# Tuning an antibody against a lipocalin-like domain

A binder for this site had to cover greasy side chains on a set of β-strands while accommodating the charged groups scattered among them and in the neighboring loops. Burying nonpolar surface is generally favorable, but burying a charge is costly unless it finds a partner.

The target was a lipocalin-like domain-containing protein from the candidate phyla of Bacteria, and the binder was an antibody Fv. All structures and binding effects described here were computed, not measured in a laboratory.

Target sequence: MSKTGDWQGTWTIDYLTWTGDRNQGVVILDDERCLSGSDALYRYSGRYTVRDRTLLCDGVEMTPANGCRVTPWGEEASACQVVLWGRRAGAAIEGMMINPGNPHLRFRMTRQTS

Starting design: VH: QVQLTESGPGLVAPSQSLSITCTVSGFTRTDQDDHWVRQPPGKGLEWLVVIFVSGKKAYNSALKSRLSISKDNSKSQVFLKMNSLQTDDTAMYYCARGATMDYWGQGTTLTVSS VL: DIELTQSPATLSVTPGDSVSLSCRASQSIGILLHWYQQKSHESPRLLIKYAFDLYSGIPSRFSGSGSGTDFTLSINSVETEDFGMYFCQQSYSTPYTFGGGTKLEIK

Predicted complex (target, then binder):
Amino acid sequence: MSKTGDWQGTWTIDYLTWTGDRNQGVVILDDERCLSGSDALYRYSGRYTVRDRTLLCDGVEMTPANGCRVTPWGEEASACQVVLWGRRAGAAIEGMMINPGNPHLRFRMTRQTS
Amino acid sequence: QVQLTESGPGLVAPSQSLSITCTVSGFTRTDQDDHWVRQPPGKGLEWLVVIFVSGKKAYNSALKSRLSISKDNSKSQVFLKMNSLQTDDTAMYYCARGATMDYWGQGTTLTVSS
Amino acid sequence: DIELTQSPATLSVTPGDSVSLSCRASQSIGILLHWYQQKSHESPRLLIKYAFDLYSGIPSRFSGSGSGTDFTLSINSVETEDFGMYFCQQSYSTPYTFGGGTKLEIK
């Protein structure tokens, strides 16, 4: 029995980049503790763990897409590694997107309902 | 397998400069941060400096005027320089690698004695 | 700079006891708190990252909890190889900082 069952599924993610752009995308948390997703500018992939009401995604790779050549912090790169951590309240998770050496960015994930 | 090995001068006089080299072996060195940490005899750990994957650097606030860090990716080496040594700089000096310092060297002892 | 205060400074126990080590941050650091073990004459080793995430190869008797300012490292049924120093470290903001350490010693 999976400790992640209540967390699995499709989530909308929203965050504001350091340069002020609002990005919205989709994140899938699967039954193998893998994270995947995308928005208009980036693809995401990584792994996740959960404990109590806390989500931790260590080593999430964000790869620029669709002609984007900068990270959410405005740095030129072909990819960056980020850590997502957040606390869940109901259908929402709010937290921080962390890239070492750069300011933390806030994110919000919202469970998609069908 | 990642291995880190520090090498340094061992014994130096006050007011002189320290140069320590960390040699990294293994295949993951280009994707991780590198840190220097010291430990005075019988005391705790003191974080000194990091060079991030991006090339950005951050320093211990009390020591920043005396510290520099650099690296040579072609030789898989990370360098620490510390100027104006005093006797209370006597310590074991470690290099460590990873955002959460997953890998540590064995350390090299520096003695600053008049 | 963010200060980390570890308590107690020394903890004397008998093998088989269960213990908790405290780390308190001077401001909220979320879960960006990591725990290291250092045995006598050895380099530190990572035990737990991000407050609760057990590092690969670390025995399951080790666990971590907390967020914000108050963090705990727990060892369920201490074994003889567990004696040594334990340090917490924050990576919330540079300069990174370590706590002063807790010495776990045999009673």

Residues are numbered sequentially along each chain, without an antibody numbering scheme. H: and L: mark the binder's heavy and light chains, and unprefixed residues belong to the target. Each mutation was made in the incumbent, the best design so far, and judged against it.

## Trial 1: L:L32Y

L:Leu32, in CDR-L1, packed against target Ile98. Once it became tyrosine, the binder was predicted to bind more loosely. No reliable pose emerged, so the new contacts were unknown, but a long, rigid phenol may have fitted poorly where leucine had sat. The starting design remained the incumbent.

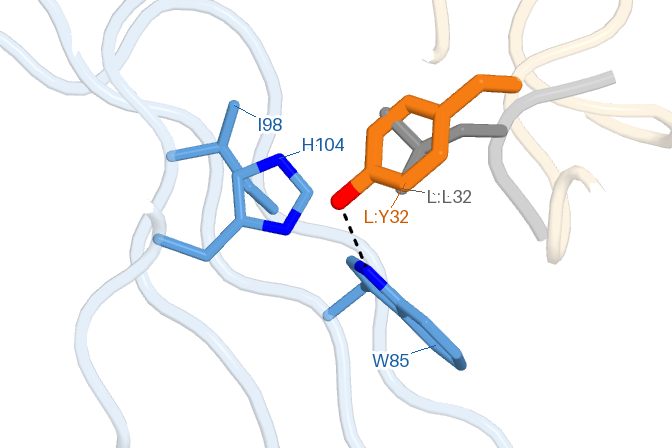
L:L32Y near target Trp85, Ile98 and His104, with the old side chain gray, the new one orange and target residues blue. In every panel, a dashed line is a polar contact in that particular model; the text goes by what most predictions agree on, which may be fewer bonds.

## Trial 2: L:I31Y

The adjacent L:Ile31 lay against target Thr54, Leu56 and Trp85. Tyrosine here destabilized the modelled complex and left its arrangement uncertain. A compact, branched side chain probably suited this largely nonpolar patch better than a large ring. The mutation was dropped.

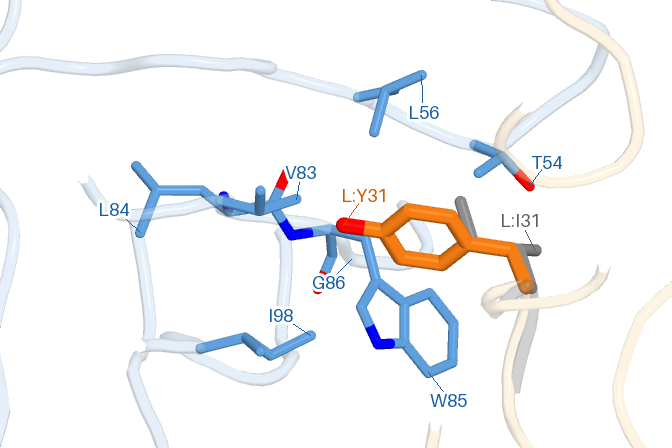
L:I31Y laid onto the earlier pose, near target Thr54, Leu56 and Trp85.

## Trial 3: H:D31N

H:Asp31, in CDR-H1, had no steady contact with the target. When asparagine took its place, predicted affinity rose. The new amide made no steady contact either, so the contacts did not explain the gain; removing a negative charge might have acted at a distance or through the loop's shape. This variant became the incumbent.

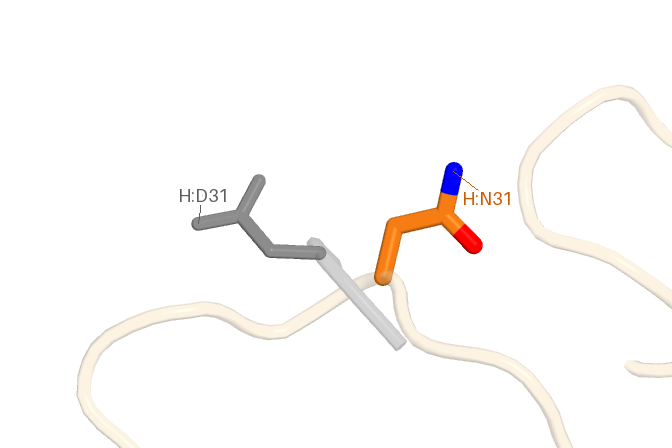
H:D31N, with the old binder laid onto the new pose and no target residue close enough to draw.

## Trial 4: H:A99D

H:Ala99, in CDR-H3, also lacked a steady target contact. With aspartate there, computed binding got much worse, and the binder could not be placed with confidence. In the incumbent's pose this position lay in the vicinity of target Asp58, so charge repulsion was one possible cause. Alanine was kept.

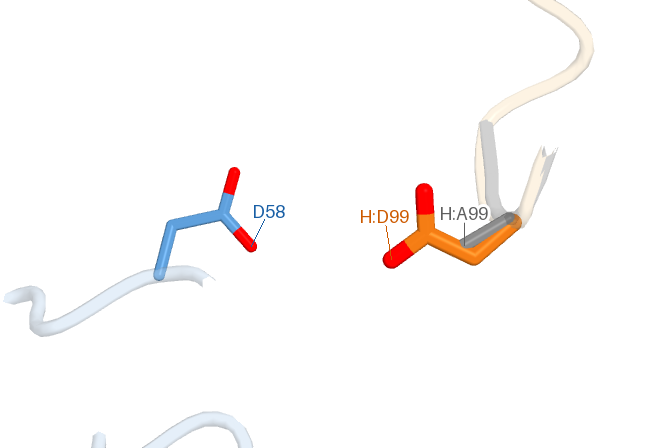
H:A99D laid onto the earlier pose, with target Asp58.

## Trial 5: L:G30F

L:Gly30, in CDR-L1, only grazed target Trp85. With phenylalanine, the binder appeared in the prediction to bind about as tightly. The ring packed against Trp85, Gly86, Arg87 and Met96, but the binder adopted a different pose, which may have offset the value of those contacts. The incumbent stood.

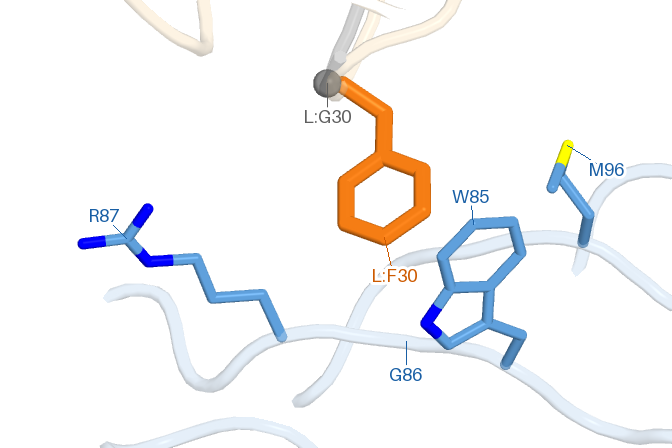
L:G30F, with the old binder laid onto the new pose, beside target Trp85, Gly86, Arg87 and Met96.

## Trial 6: L:Y50R

L:Tyr50, in CDR-L2, rested on target Leu56, Asp58 and Val83. Once arginine replaced it, the binder was expected to bind far more loosely. No dependable pose was found. Arginine could in principle have paired with Asp58, but L:Lys49 already did so, and the ring's packing on two nonpolar side chains was probably worth more. Tyrosine stayed.

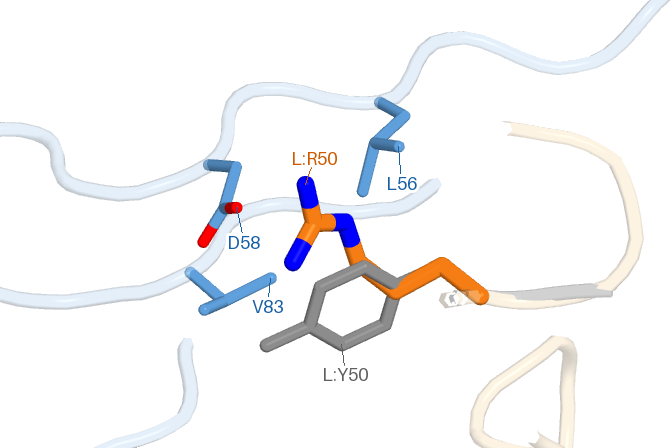
L:Y50R laid onto the earlier pose, with target Leu56, Asp58 and Val83.

## Trial 7: L:Y50L

The same tyrosine, spanning Leu56, Asp58 and Val83, was next changed to leucine. This greatly destabilized the predicted complex, again leaving no trustworthy pose. Nonpolar character alone was apparently insufficient, perhaps because leucine lacked the ring's reach and flat face. The mutation was discarded.

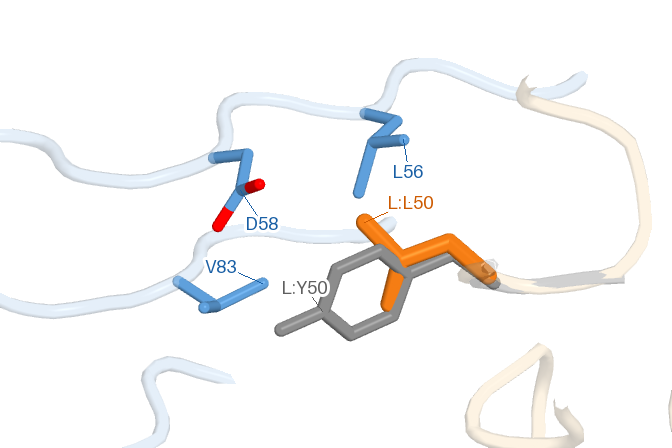
L:Y50L laid onto the earlier pose, with target Leu56, Asp58 and Val83.

## Trial 8: L:Y50W

Tryptophan offered a larger ring in place of L:Tyr50 over the same three target residues. When it was introduced, computed affinity fell steeply, and the pose was unresolved. Together, the three substitutions suggested a need for tyrosine's particular dimensions, and possibly for its hydroxyl at a patch that included an acid. The incumbent was unchanged.

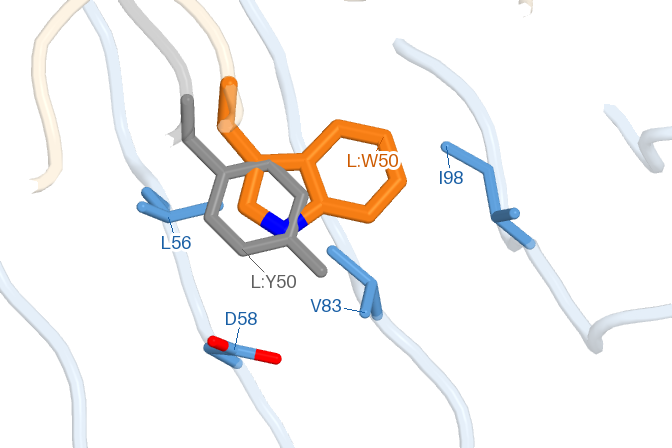
L:Y50W near target Leu56, Asp58, Val83 and Ile98.

## Trial 9: L:L32S

L:Leu32, the partner of target Ile98, was shortened to serine. Predicted binding got much worse, with no settled pose. A small polar group probably left Ile98 poorly covered. Since tyrosine had also lost ground, the position seemed to call for a medium-sized nonpolar side chain, and leucine was retained.

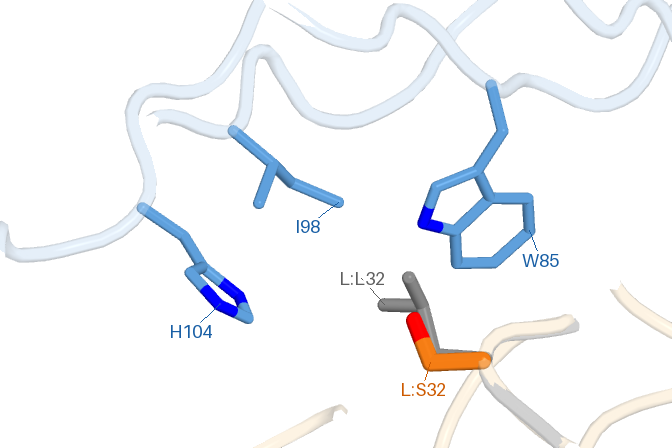
L:L32S laid onto the earlier pose, near target Trp85, Ile98 and His104.

## Trial 10: L:Y96H

L:Tyr96, in CDR-L3, made only glancing contact with target Pro100. With histidine, the modelled binder appeared to bind less tightly. Histidine touched Pro100 just as lightly, but H:Phe52 lost its packing on target Gly101. Tyrosine may therefore have helped to position the neighboring heavy chain against this loop, and it was kept.

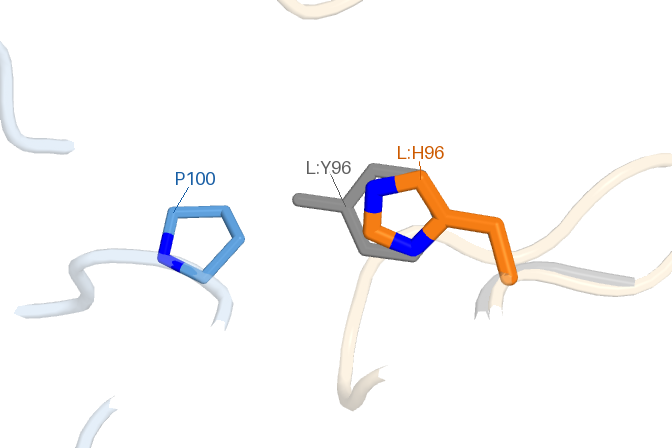
L:Y96H, with the old binder laid onto the new pose, beside target Pro100.

## Trial 11: H:F52W

H:Phe52, in CDR-H2, packed on target Pro100 and Gly101. Once it was enlarged to tryptophan, the binder was predicted to bind much more loosely. No convincing pose resulted. The broad, rigid indole may have been hard to accommodate against the loop's backbone. The mutation was not adopted.

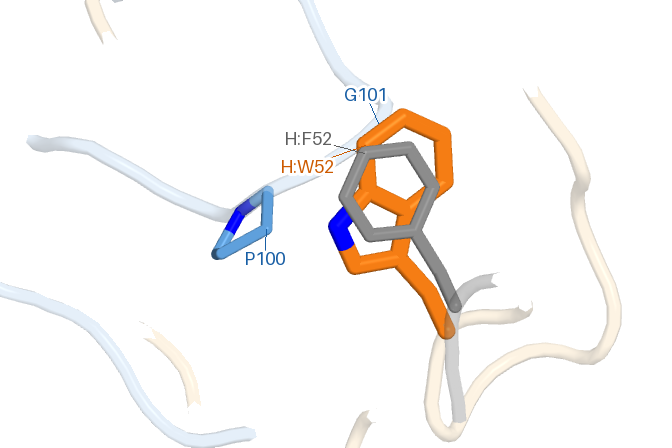
H:F52W beside target Pro100 and Gly101.

## Trial 12: L:I31P

In the incumbent, L:Ile31 contacted target Leu56 and Trp85. Proline strongly destabilized the computed complex, whose geometry became uncertain. It may have both reduced the packing and distorted CDR-L1, since proline restricts the backbone and lacks an amide hydrogen. Isoleucine, preferred to both tyrosine and proline, remained.

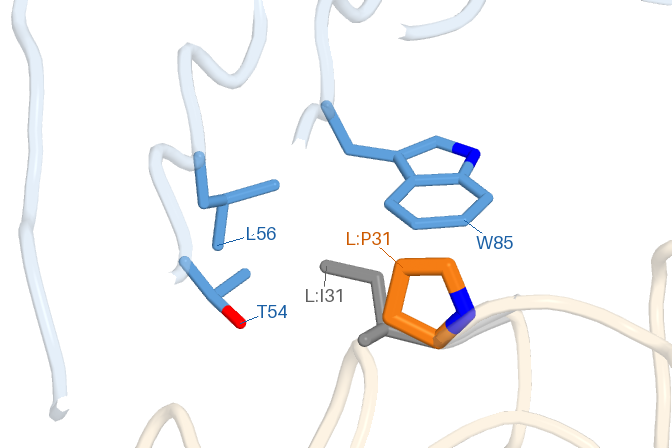
L:I31P laid onto the earlier pose, near target Thr54, Leu56 and Trp85.

## Trial 13: L:F52N

L:Phe52, in CDR-L2, covered target Thr49, Arg51, Thr54 and Leu56. When asparagine was substituted, predicted affinity fell sharply, and no pose could be trusted. A short polar amide presumably could not replace a ring lying across the nonpolar parts of these side chains. Phenylalanine was kept.

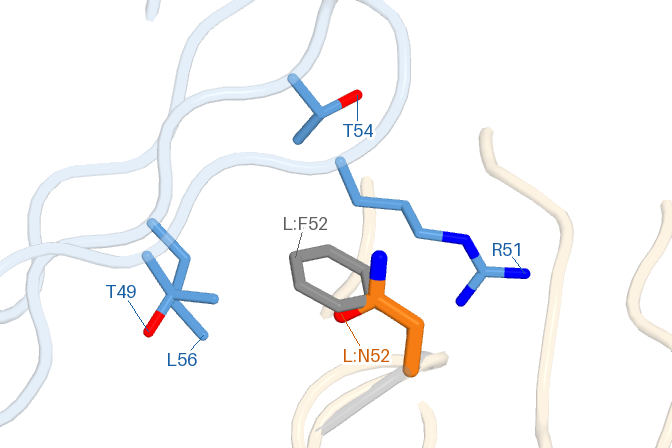
L:F52N laid onto the earlier pose, with target Thr49, Arg51, Thr54 and Leu56.

## Trial 14: L:G30M

L:Gly30, at the edge of target Trp85, was changed to methionine. Modelled binding got far worse, without a reliable pose. Bulk alone could not explain this, because phenylalanine had been tolerated. Perhaps either side chain disturbed the original pose and only the ring found compensating contacts. Glycine stayed.

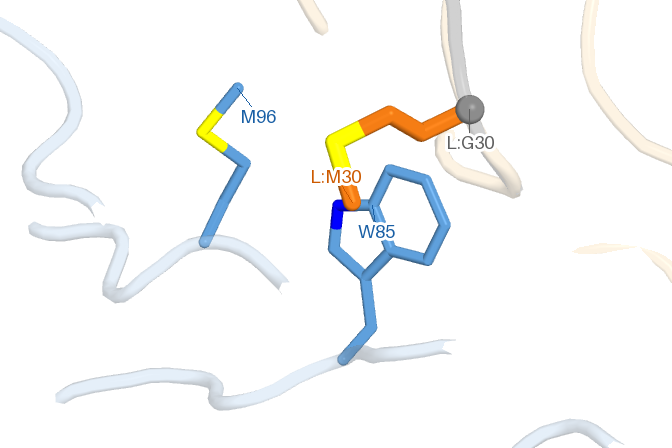
L:G30M laid onto the earlier pose, near target Trp85 and Met96.

## Trial 15: H:D33V

H:Asp33, in CDR-H1, only brushed target Pro100. With valine, the binder was predicted to bind far more tightly. The contact remained marginal, so added packing did not account for the gain. More plausibly, the mutation spared the cost of stripping water from a carboxylate beside a nonpolar proline. This variant, which also carried H:D31N, became the incumbent.

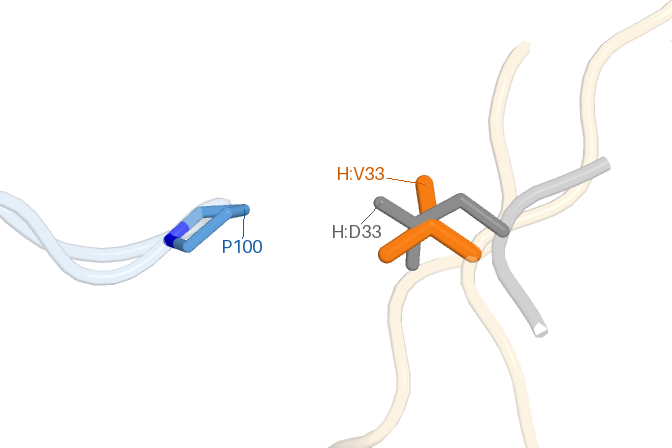
H:D33V beside target Pro100.

## Trial 16: H:F52R

H:Phe52, still packed on target Pro100 and Gly101, was changed to arginine. Once this mutation was made, the binder was expected to bind more tightly. H:Arg52 formed a salt bridge with target Glu75, hydrogen-bonded to the Pro100 backbone and packed on Asn102.

Its neighbors adjusted as well. H:Val33 now packed on Pro100, and H:Ser54 gained packing and a hydrogen bond with Glu75, while H:Lys56 lost its salt bridge to Glu75 and its hydrogen bond to Asn102. Unlike tryptophan, the slender, flexible arginine could apparently follow the loop and satisfy its polar groups. The variant became the incumbent.

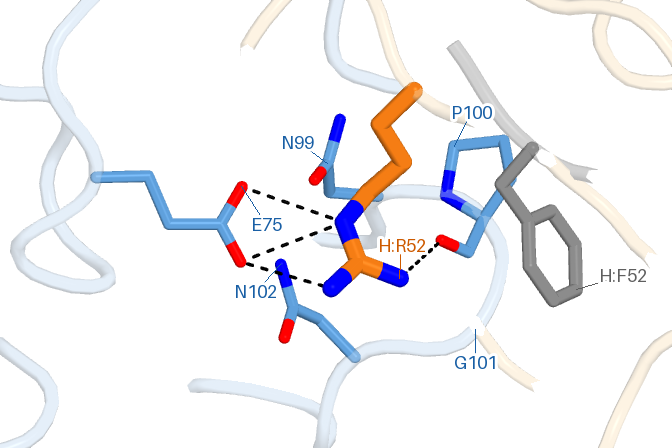
H:F52R with target Glu75, Asn99, Pro100, Gly101 and Asn102.

## The resulting design

The best design combined H:D31N, H:D33V and H:F52R with the original light chain. It was predicted to bind far better than the starting design, and its interface was modelled with confidence.

Final design: VH: QVQLTESGPGLVAPSQSLSITCTVSGFTRTNQVDHWVRQPPGKGLEWLVVIRVSGKKAYNSALKSRLSISKDNSKSQVFLKMNSLQTDDTAMYYCARGATMDYWGQGTTLTVSS VL: DIELTQSPATLSVTPGDSVSLSCRASQSIGILLHWYQQKSHESPRLLIKYAFDLYSGIPSRFSGSGSGTDFTLSINSVETEDFGMYFCQQSYSTPYTFGGGTKLEIK

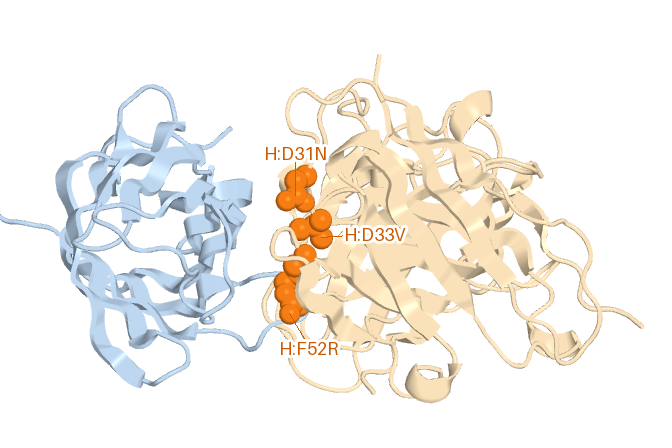
The whole final complex, with the target pale blue, the binder pale orange and the side chains that differ from the start as orange spheres.

## What the target wants from a binder

On the strands, the predictions favored closely fitted packing from the light chain: branched nonpolar L:Ile31 and L:Leu32 against Trp85 and Ile98, L:Tyr50 across Leu56, Asp58 and Val83, and L:Phe52 over Arg51, Thr54 and Leu56. Salt bridges from L:Lys49 to Asp58 and from H:Arg29 to Glu61 accompanied this core in the final model, although neither was tested by mutation.

At the loops, the predictions favored a small nonpolar H:Val33 beside Pro100 and a long, positive H:Arg52 reaching Glu75 and the Pro100 backbone. They also preferred tyrosine at L:96, which finally hydrogen-bonded to the Gly101 backbone, and a neutral amide over an acid at H:31.

They disfavored aspartate at H:31, H:33 and H:99, even where it made little or no contact. They also argued against larger rings at L:31, L:32, L:50 and H:52, small polar replacements at L:32 and L:52, arginine or leucine at L:50, proline at L:31 and methionine at L:30.